Substitutions in a minibinder against a bacterial deazaflavin-dependent oxidoreductase

The starting design was a 79-residue minibinder, two helices joined by a loop, lying against a bacterial deazaflavin-dependent oxidoreductase of the nitroreductase family.

Target sequence: MSHTPKPRAGADDALAKIVTKDWFRTVAPKVIPPMHKAMNKLTRGRFVPGAGLVLYTTGAKSGKRRETPLEAVPSSNGSWVVVGSNFARESHPAWTGNLIAHPECEILVRGRTTPATATLLEGEAREEGWQEALAHFGGWQAYTGITDRHFRIFRLTPHYG

Starting design: SEEEERLEEAEEEQYDVVIFRYKELIQHLYEAFGGDPEDDDYTLDELLEDIKQMFELAAAFIEAIIELFKIWIKLAAVR

Predicted complex (target, then binder):
């Protein structure tokens, strides 16, 4: 896997990015909760918000703190399994690259932020993590051809003090 | 009936697909747009690609909902 330096954004490019992210931060808390409620109704109670975590990573290039809410599956010894799905793309989600470059991360669960180490799962461990994710995600088998071959799967192991 | 049972199994599987597509879309929105606005690594080309992917994920989510509606219509015809 190769990394290329990103071009620096011009002033107009930087402004567009700031406005887009500020707009999202303002709008998302007002829109996403009603969307979750609608999904719960549409699925007749099968979708329930929650049962996840917020992952804080270190940007692979910037070194800056990044925040990503994720679905996470509770696993052995208080660890969590997370899947970097990217169904329509050859590139992986950015947070997965961040974890490869900087495995030390933090997780926010039920109001408590805990340091953790991310392990990219390979071989037998990956198969085990994948089976845990299949049980959690459901419907996954209908997504043949890309469902399990290219997804990065991580175990997040908290450091309890 | 056998057809009703098959449709009910398909309905359950389709709920899972709808939920999965919804979660993919929401995760993408936060990863692409919920981060630090002062991120020097994030380029305009990457922003445009994230917007494109948002629409692709939204389309996949809508397709999953349409398939659920098709199953509901078939169930209504059998019941």

Helix 1 made most of the interface, running from target R44 and R46 past M39 and F47 to F24. The loop met several target lysines and R66, while helix 2 touched target R89, M39 and L42. All structures and binding effects described here were computed, and none was measured. Each round altered the parent, the best binder so far, which changed only where stated.

1. Y to I at position 22 and D to Y at position 39 lowered computed binding. In helix 1, isoleucine still touched target M35, M39 and F47 but lost tyrosine's packing and hydrogen bonding with H36. Loop position 39 gave up its salt bridge to target R66. Either loss could have mattered.

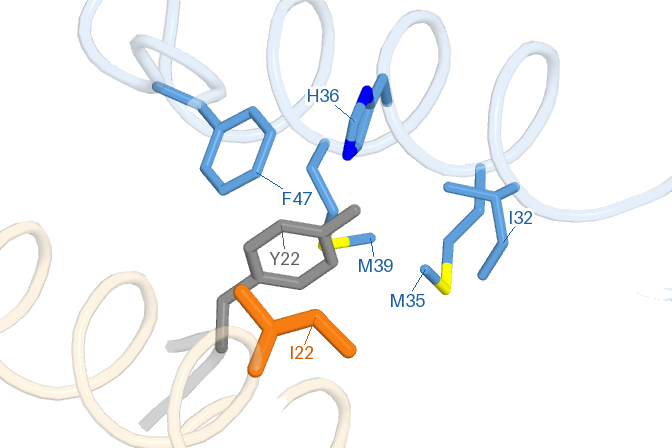
Y to I at position 22, with the old side chain gray, the new one orange and target M35, H36, M39 and F47 blue. Here and below, any dashes link polar atoms that lie close in one sampled model; only those that persist from model to model count as bonds in the text.

2. Y to A at position 30, D to E at position 41 and A to Y at position 60 scored level with the parent. Alanine kept target P69 but left F24 and I32, with no evident net cost. The loop glutamate held target K61 but not S62, and position 60 made no lasting contact.

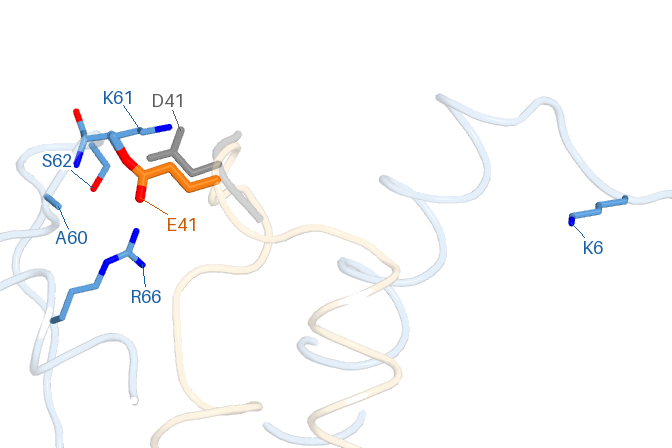
D to E at position 41, near target K61 and S62.

3. F to Y at position 20 left computed binding about unchanged. This helix 1 ring stayed against target W140 and exchanged F137 for I146, suggesting room for a hydroxyl but little use for it.

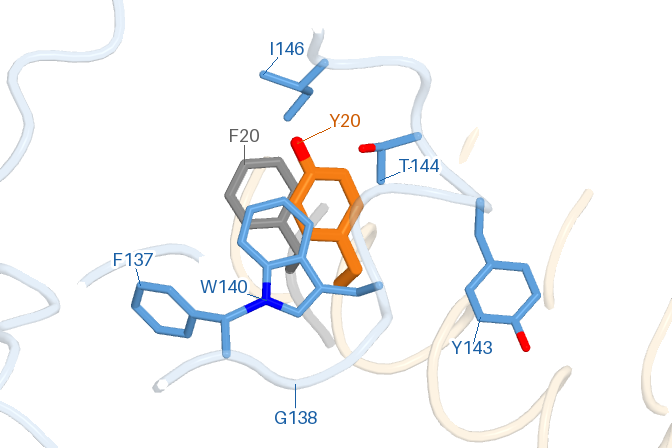
F to Y at position 20, with target F137, W140 and I146.

4. H to F at position 28 was predicted to improve binding and was carried forward. Histidine had made no steady contact from helix 1, and phenylalanine only grazed target R89. The benefit may have been indirect, as binder E24 gained a hydrogen bond to target Y143 and binder D36 a salt bridge to target K64.

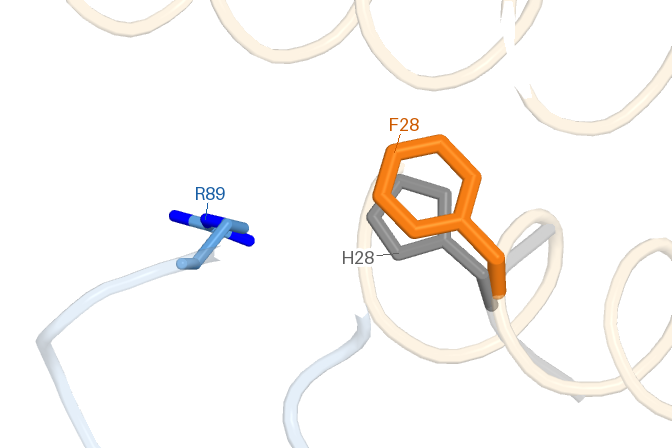
H to F at position 28, beside target R89.

5. With I to T at position 19, Y to F at position 22 and D to E at position 39, computed binding went down. The smaller, polar threonine kept target F47 but lost T43 and R46. Phenylalanine preserved the ring packing but lacked the hydroxyl that had bonded to target H36. Glutamate still paired with target R66 but left S62. These effects were not separated.

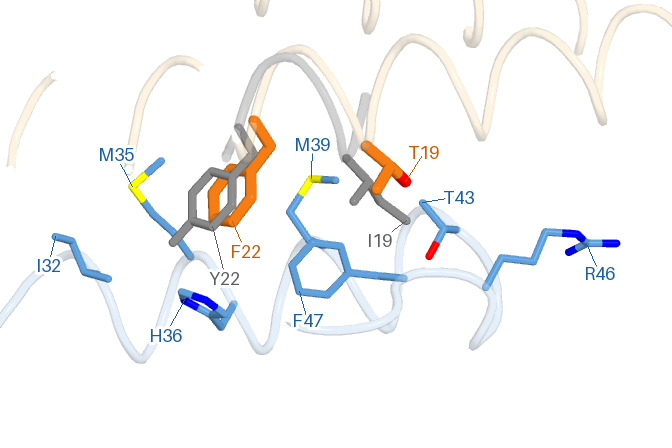
Y to F at position 22 and I to T at position 19, with target H36, T43 and F47.

6. P to H at position 37, D to K at position 39 and F to Y at position 61 made little predicted difference. Both loop positions disengaged, releasing target I18, K21, S62 and R66, so those contacts appeared dispensable. In helix 2, tyrosine rested on target M39 as phenylalanine had.

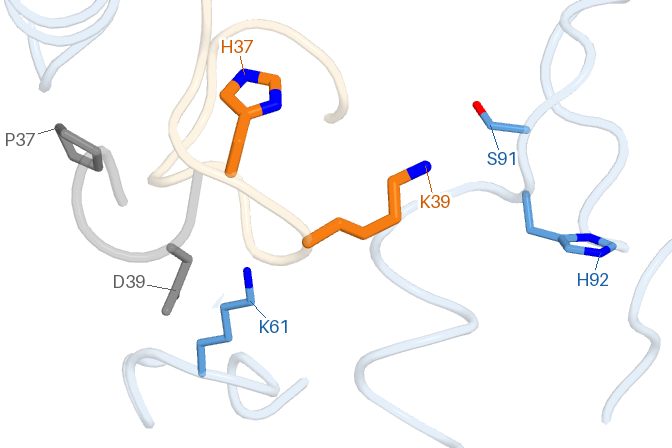
D to K at position 39 and P to H at position 37, near target K61, S91 and H92, with the old binder overlaid on the new pose.

7. K to E at position 23 and A to L at position 32, both in helix 1, scored below the parent. Lysine had formed a salt bridge with target E71. Glutamate instead hydrogen-bonded to target W140, and the binder shifted. Leucine only brushed target T20. Charge reversal beside an acidic partner was a plausible cause, though not isolated.

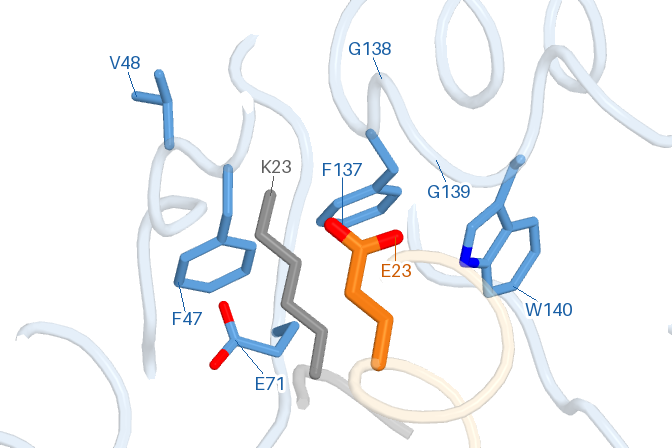
K to E at position 23, with target F47, E71 and W140.

8. Y to M at position 15 had no clear effect on computed binding. Methionine lay along target T43 and R46 as tyrosine had, suggesting that this helix 1 site did not need a ring.

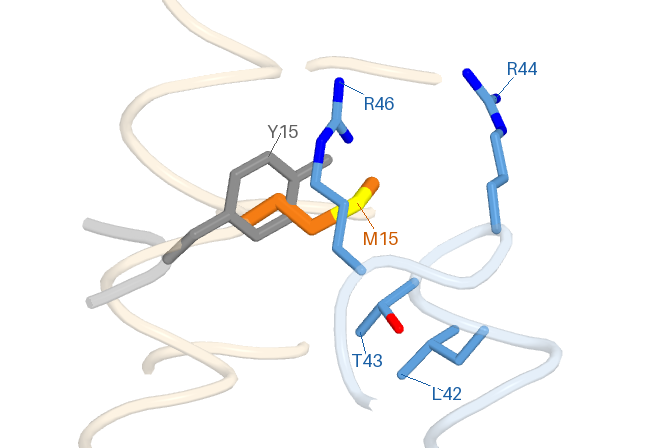
Y to M at position 15, against target T43 and R46.

9. I to V at position 19 and P to D at position 37 scored about the same as the parent. Valine, also branched and nonpolar, retained target T43, R46 and F47. The loop aspartate traded proline's contacts with target I18 and K21 for a salt bridge to R66.

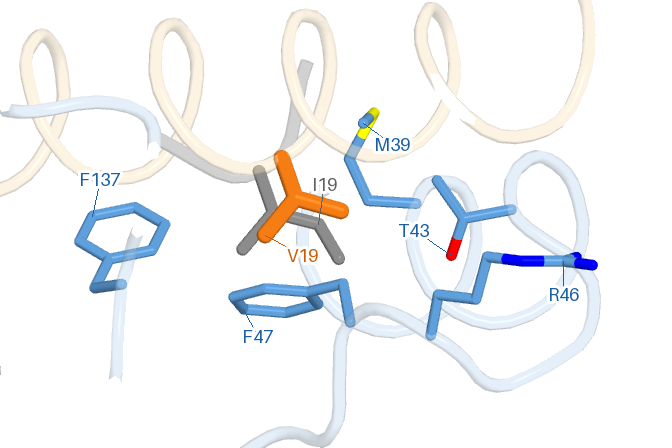
I to V at position 19, with target T43, R46 and F47.

10. I to V at position 19 and Y to R at position 22 were predicted to impair binding severely. The binder could no longer be placed reliably. Since valine had been tolerated in round 9, the likelier cause was arginine, which put a charge where a ring had fitted among target M35, H36, M39 and F47.

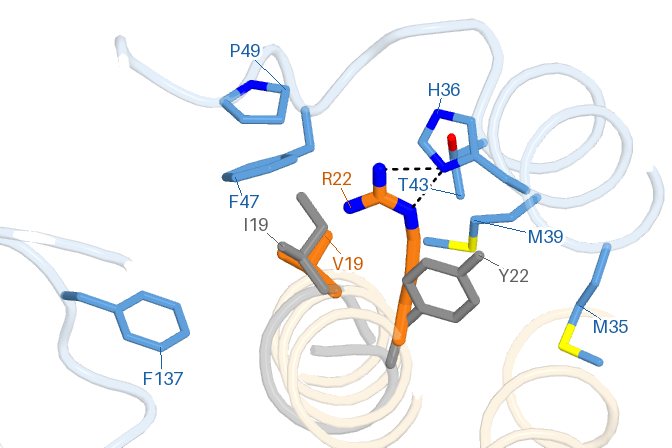
Y to R at position 22 and I to V at position 19, with target M35, H36, M39 and F47.

11. I to W at position 26 and E to M at position 31 reduced computed binding. The bulky tryptophan left target H36 for F24, V31, I32 and M35. Methionine touched target F87, abandoning glutamate's contact with P93 and hydrogen bond to W95. Broader nonpolar contact along helix 1 apparently did not replace the original fit.

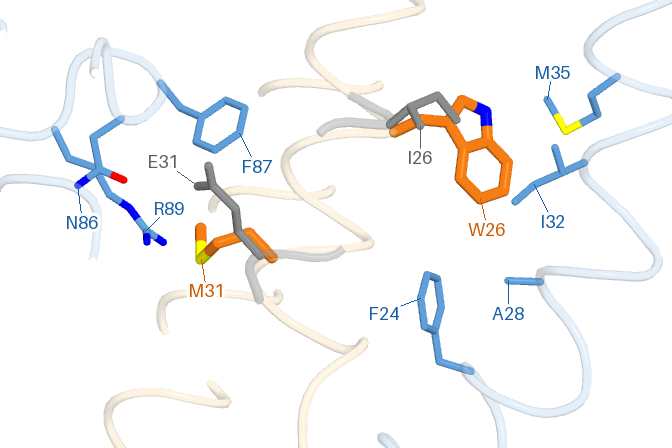
I to W at position 26 and E to M at position 31, with target F24, I32, M35 and F87.

12. After L to M at position 68, computed binding held steady. This position and binder I65 both lost contact with target L42, suggesting that this helix 2 packing contributed little.

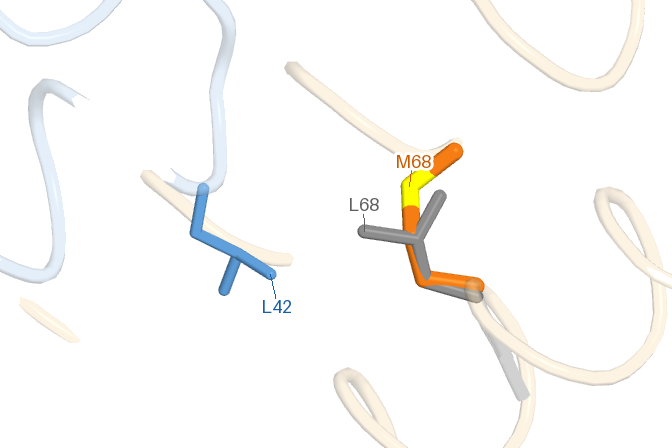
L to M at position 68, near target L42.

13. E to I at position 24 and L to K at position 48 raised computed binding, and both entered the parent. In helix 1, isoleucine gave up glutamate's hydrogen bond to target Y143 but nestled among F87, W140 and Y143. Position 48 had no steady contact before or after, so matching a nonpolar side chain to this aromatic patch was the likelier, though unproven, explanation.

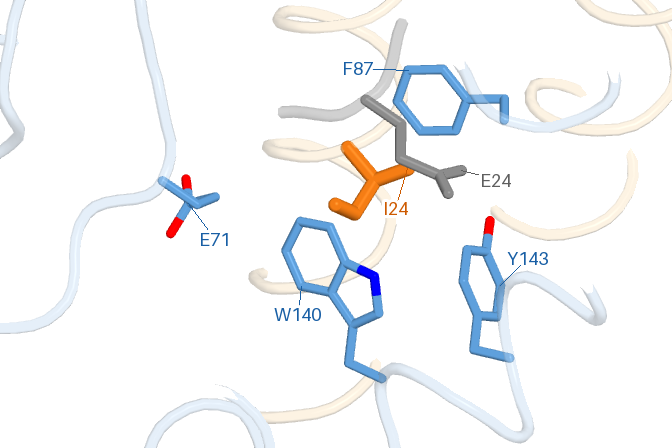
E to I at position 24, among target F87, W140 and Y143.

14. R to T at position 21, G to V at position 34 and D to Y at position 50 scored far below the parent. Threonine scarcely reached target Y143, on which arginine had rested. Valine pressed on target F24, and the helix 2 tyrosine forfeited aspartate's salt bridge to target R89.

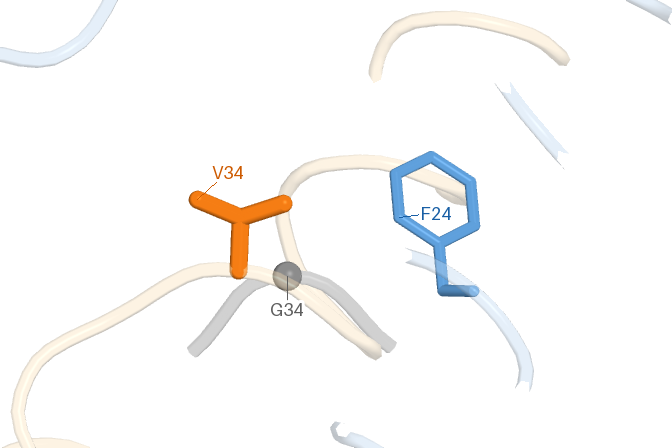
G to V at position 34, beside target F24.

15. G to V at position 34, alone, was predicted to impair binding. Valine again met target F24, which glycine had only skimmed, and the backbone of binder A32 again lost its hydrogen bond to target K21. The start of the loop may have needed glycine's flexibility. The larger drop in round 14 implied an added cost from the other substitutions there.

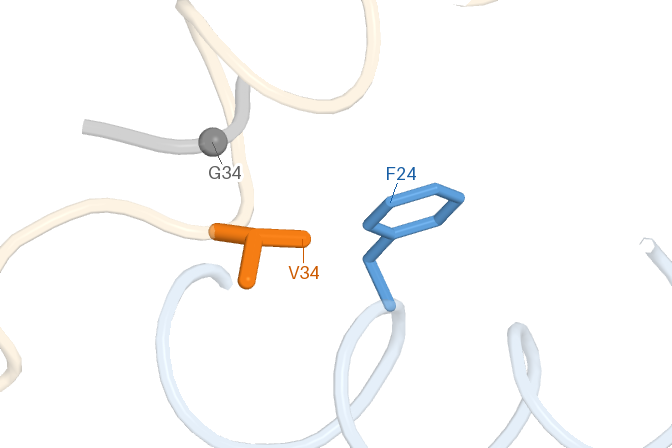
G to V at position 34, with target F24.

16. With K to R at position 23 and Q to M at position 27, computed binding fell. Arginine kept target F47 but left E71 for F137 and the V48 backbone. Methionine, one helical turn along, touched target E71 and F87 but lost glutamine's contact with L70 and hydrogen bond to the E71 backbone. Neither substitution was tested alone.

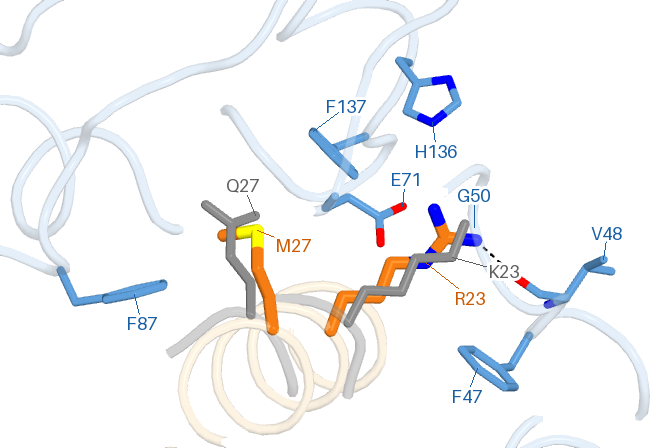
K to R at position 23 and Q to M at position 27, with target F47, V48, E71 and F87.

17. Y to D at position 15, I to N at position 26 and F to R at position 33 sent computed binding sharply down. No dependable placement emerged. The original residues had covered target T43, R46, H36 and F24, so making all three polar or charged probably removed packing along much of helix 1.

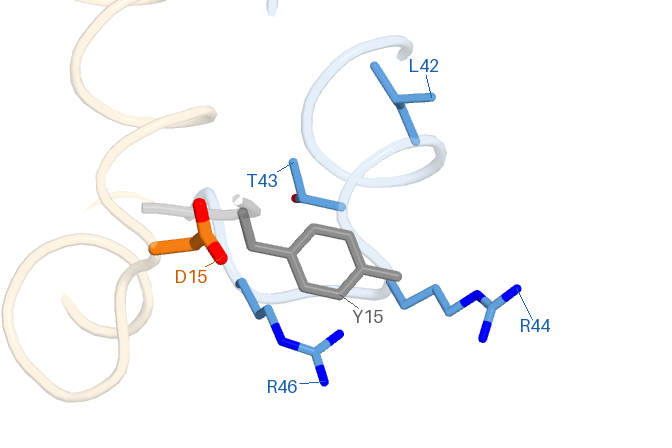
Y to D at position 15, near target T43 and R46, with the variant overlaid on the parent's pose.

18. Q to M at position 27, D to E at position 41 and W to R at position 72 scored above the parent and were retained. Methionine now bridged target L70, E71, F87 and W140, a largely nonpolar surface suited to its flexible chain. Position 41 lost its salt bridge to target K61. In helix 2, arginine replaced tryptophan's packing with a hydrogen bond to the target L42 backbone, despite the like charge of R44 nearby. Credit could not be assigned, particularly as methionine had also appeared in round 16.

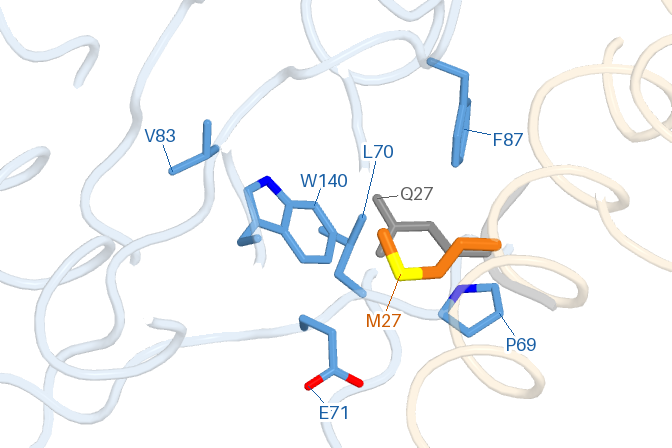
Q to M at position 27, with target L70, E71, F87 and W140.

19. E to K at position 5, I to V at position 19 and E to N at position 38 lowered computed binding. Position 5 made no stable contact, valine kept isoleucine's partners, and the loop asparagine lost target S62. The pose moved, separating binder V18 from target M39 and binder K23 from its packing on target E71. The contacts did not reveal which substitution was responsible.

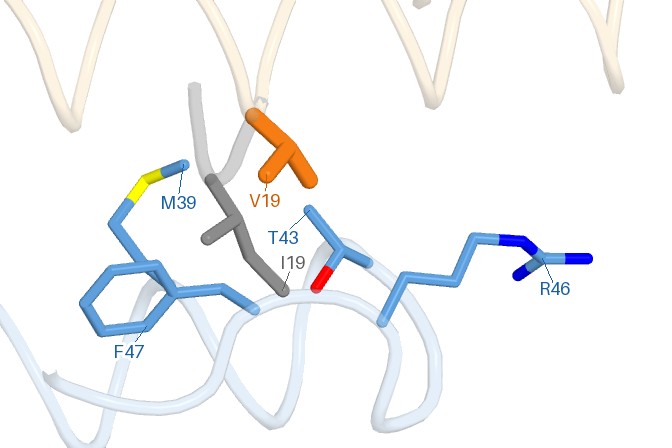
I to V at position 19, near target M39, T43, R46 and F47.

The best design came from round 18 and scored far above the start, carrying the new binder residues I24, M27, F28, E41, K48 and R72.

Final design: SEEEERLEEAEEEQYDVVIFRYKILIMFLYEAFGGDPEDDEYTLDELKEDIKQMFELAAAFIEAIIELFKIRIKLAAVR

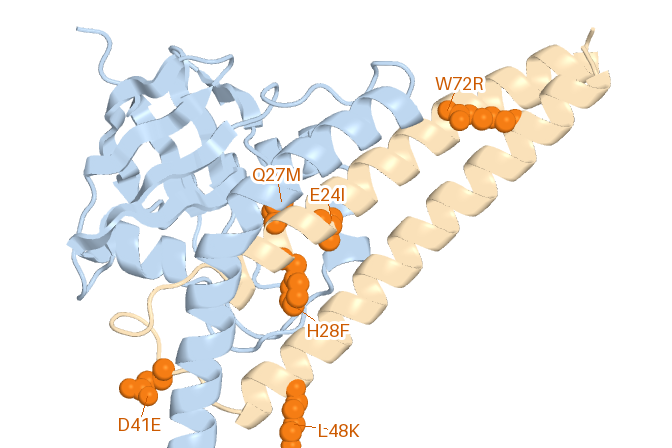
The final complex, with the target pale blue, the binder pale orange and side chains differing from the start as orange spheres.

Overall, the predictions favored an interface carried by helix 1. They preferred tyrosine at binder position 22, packing among target M35, M39 and F47 while bonding to H36, and lysine at 23 beside target E71. The best design placed nonpolar side chains at 24, 27 and 28 around target F87, with W140 and Y143 alongside, although only F28 was tested alone. It also kept a branched nonpolar residue at 19, isoleucine at 26, phenylalanine at 33, glycine at 34, and acids at 31 and 50 facing target arginines. Binder positions 15, 20, 61 and 68 accepted other largely nonpolar residues, and loop positions 37, 39 and 41 allowed some variation. The predictions disfavored valine at 34 and combinations that removed the tyrosine at 22, replaced the lysine at 23, or put polar or charged residues at the packing positions 15, 26 and 33.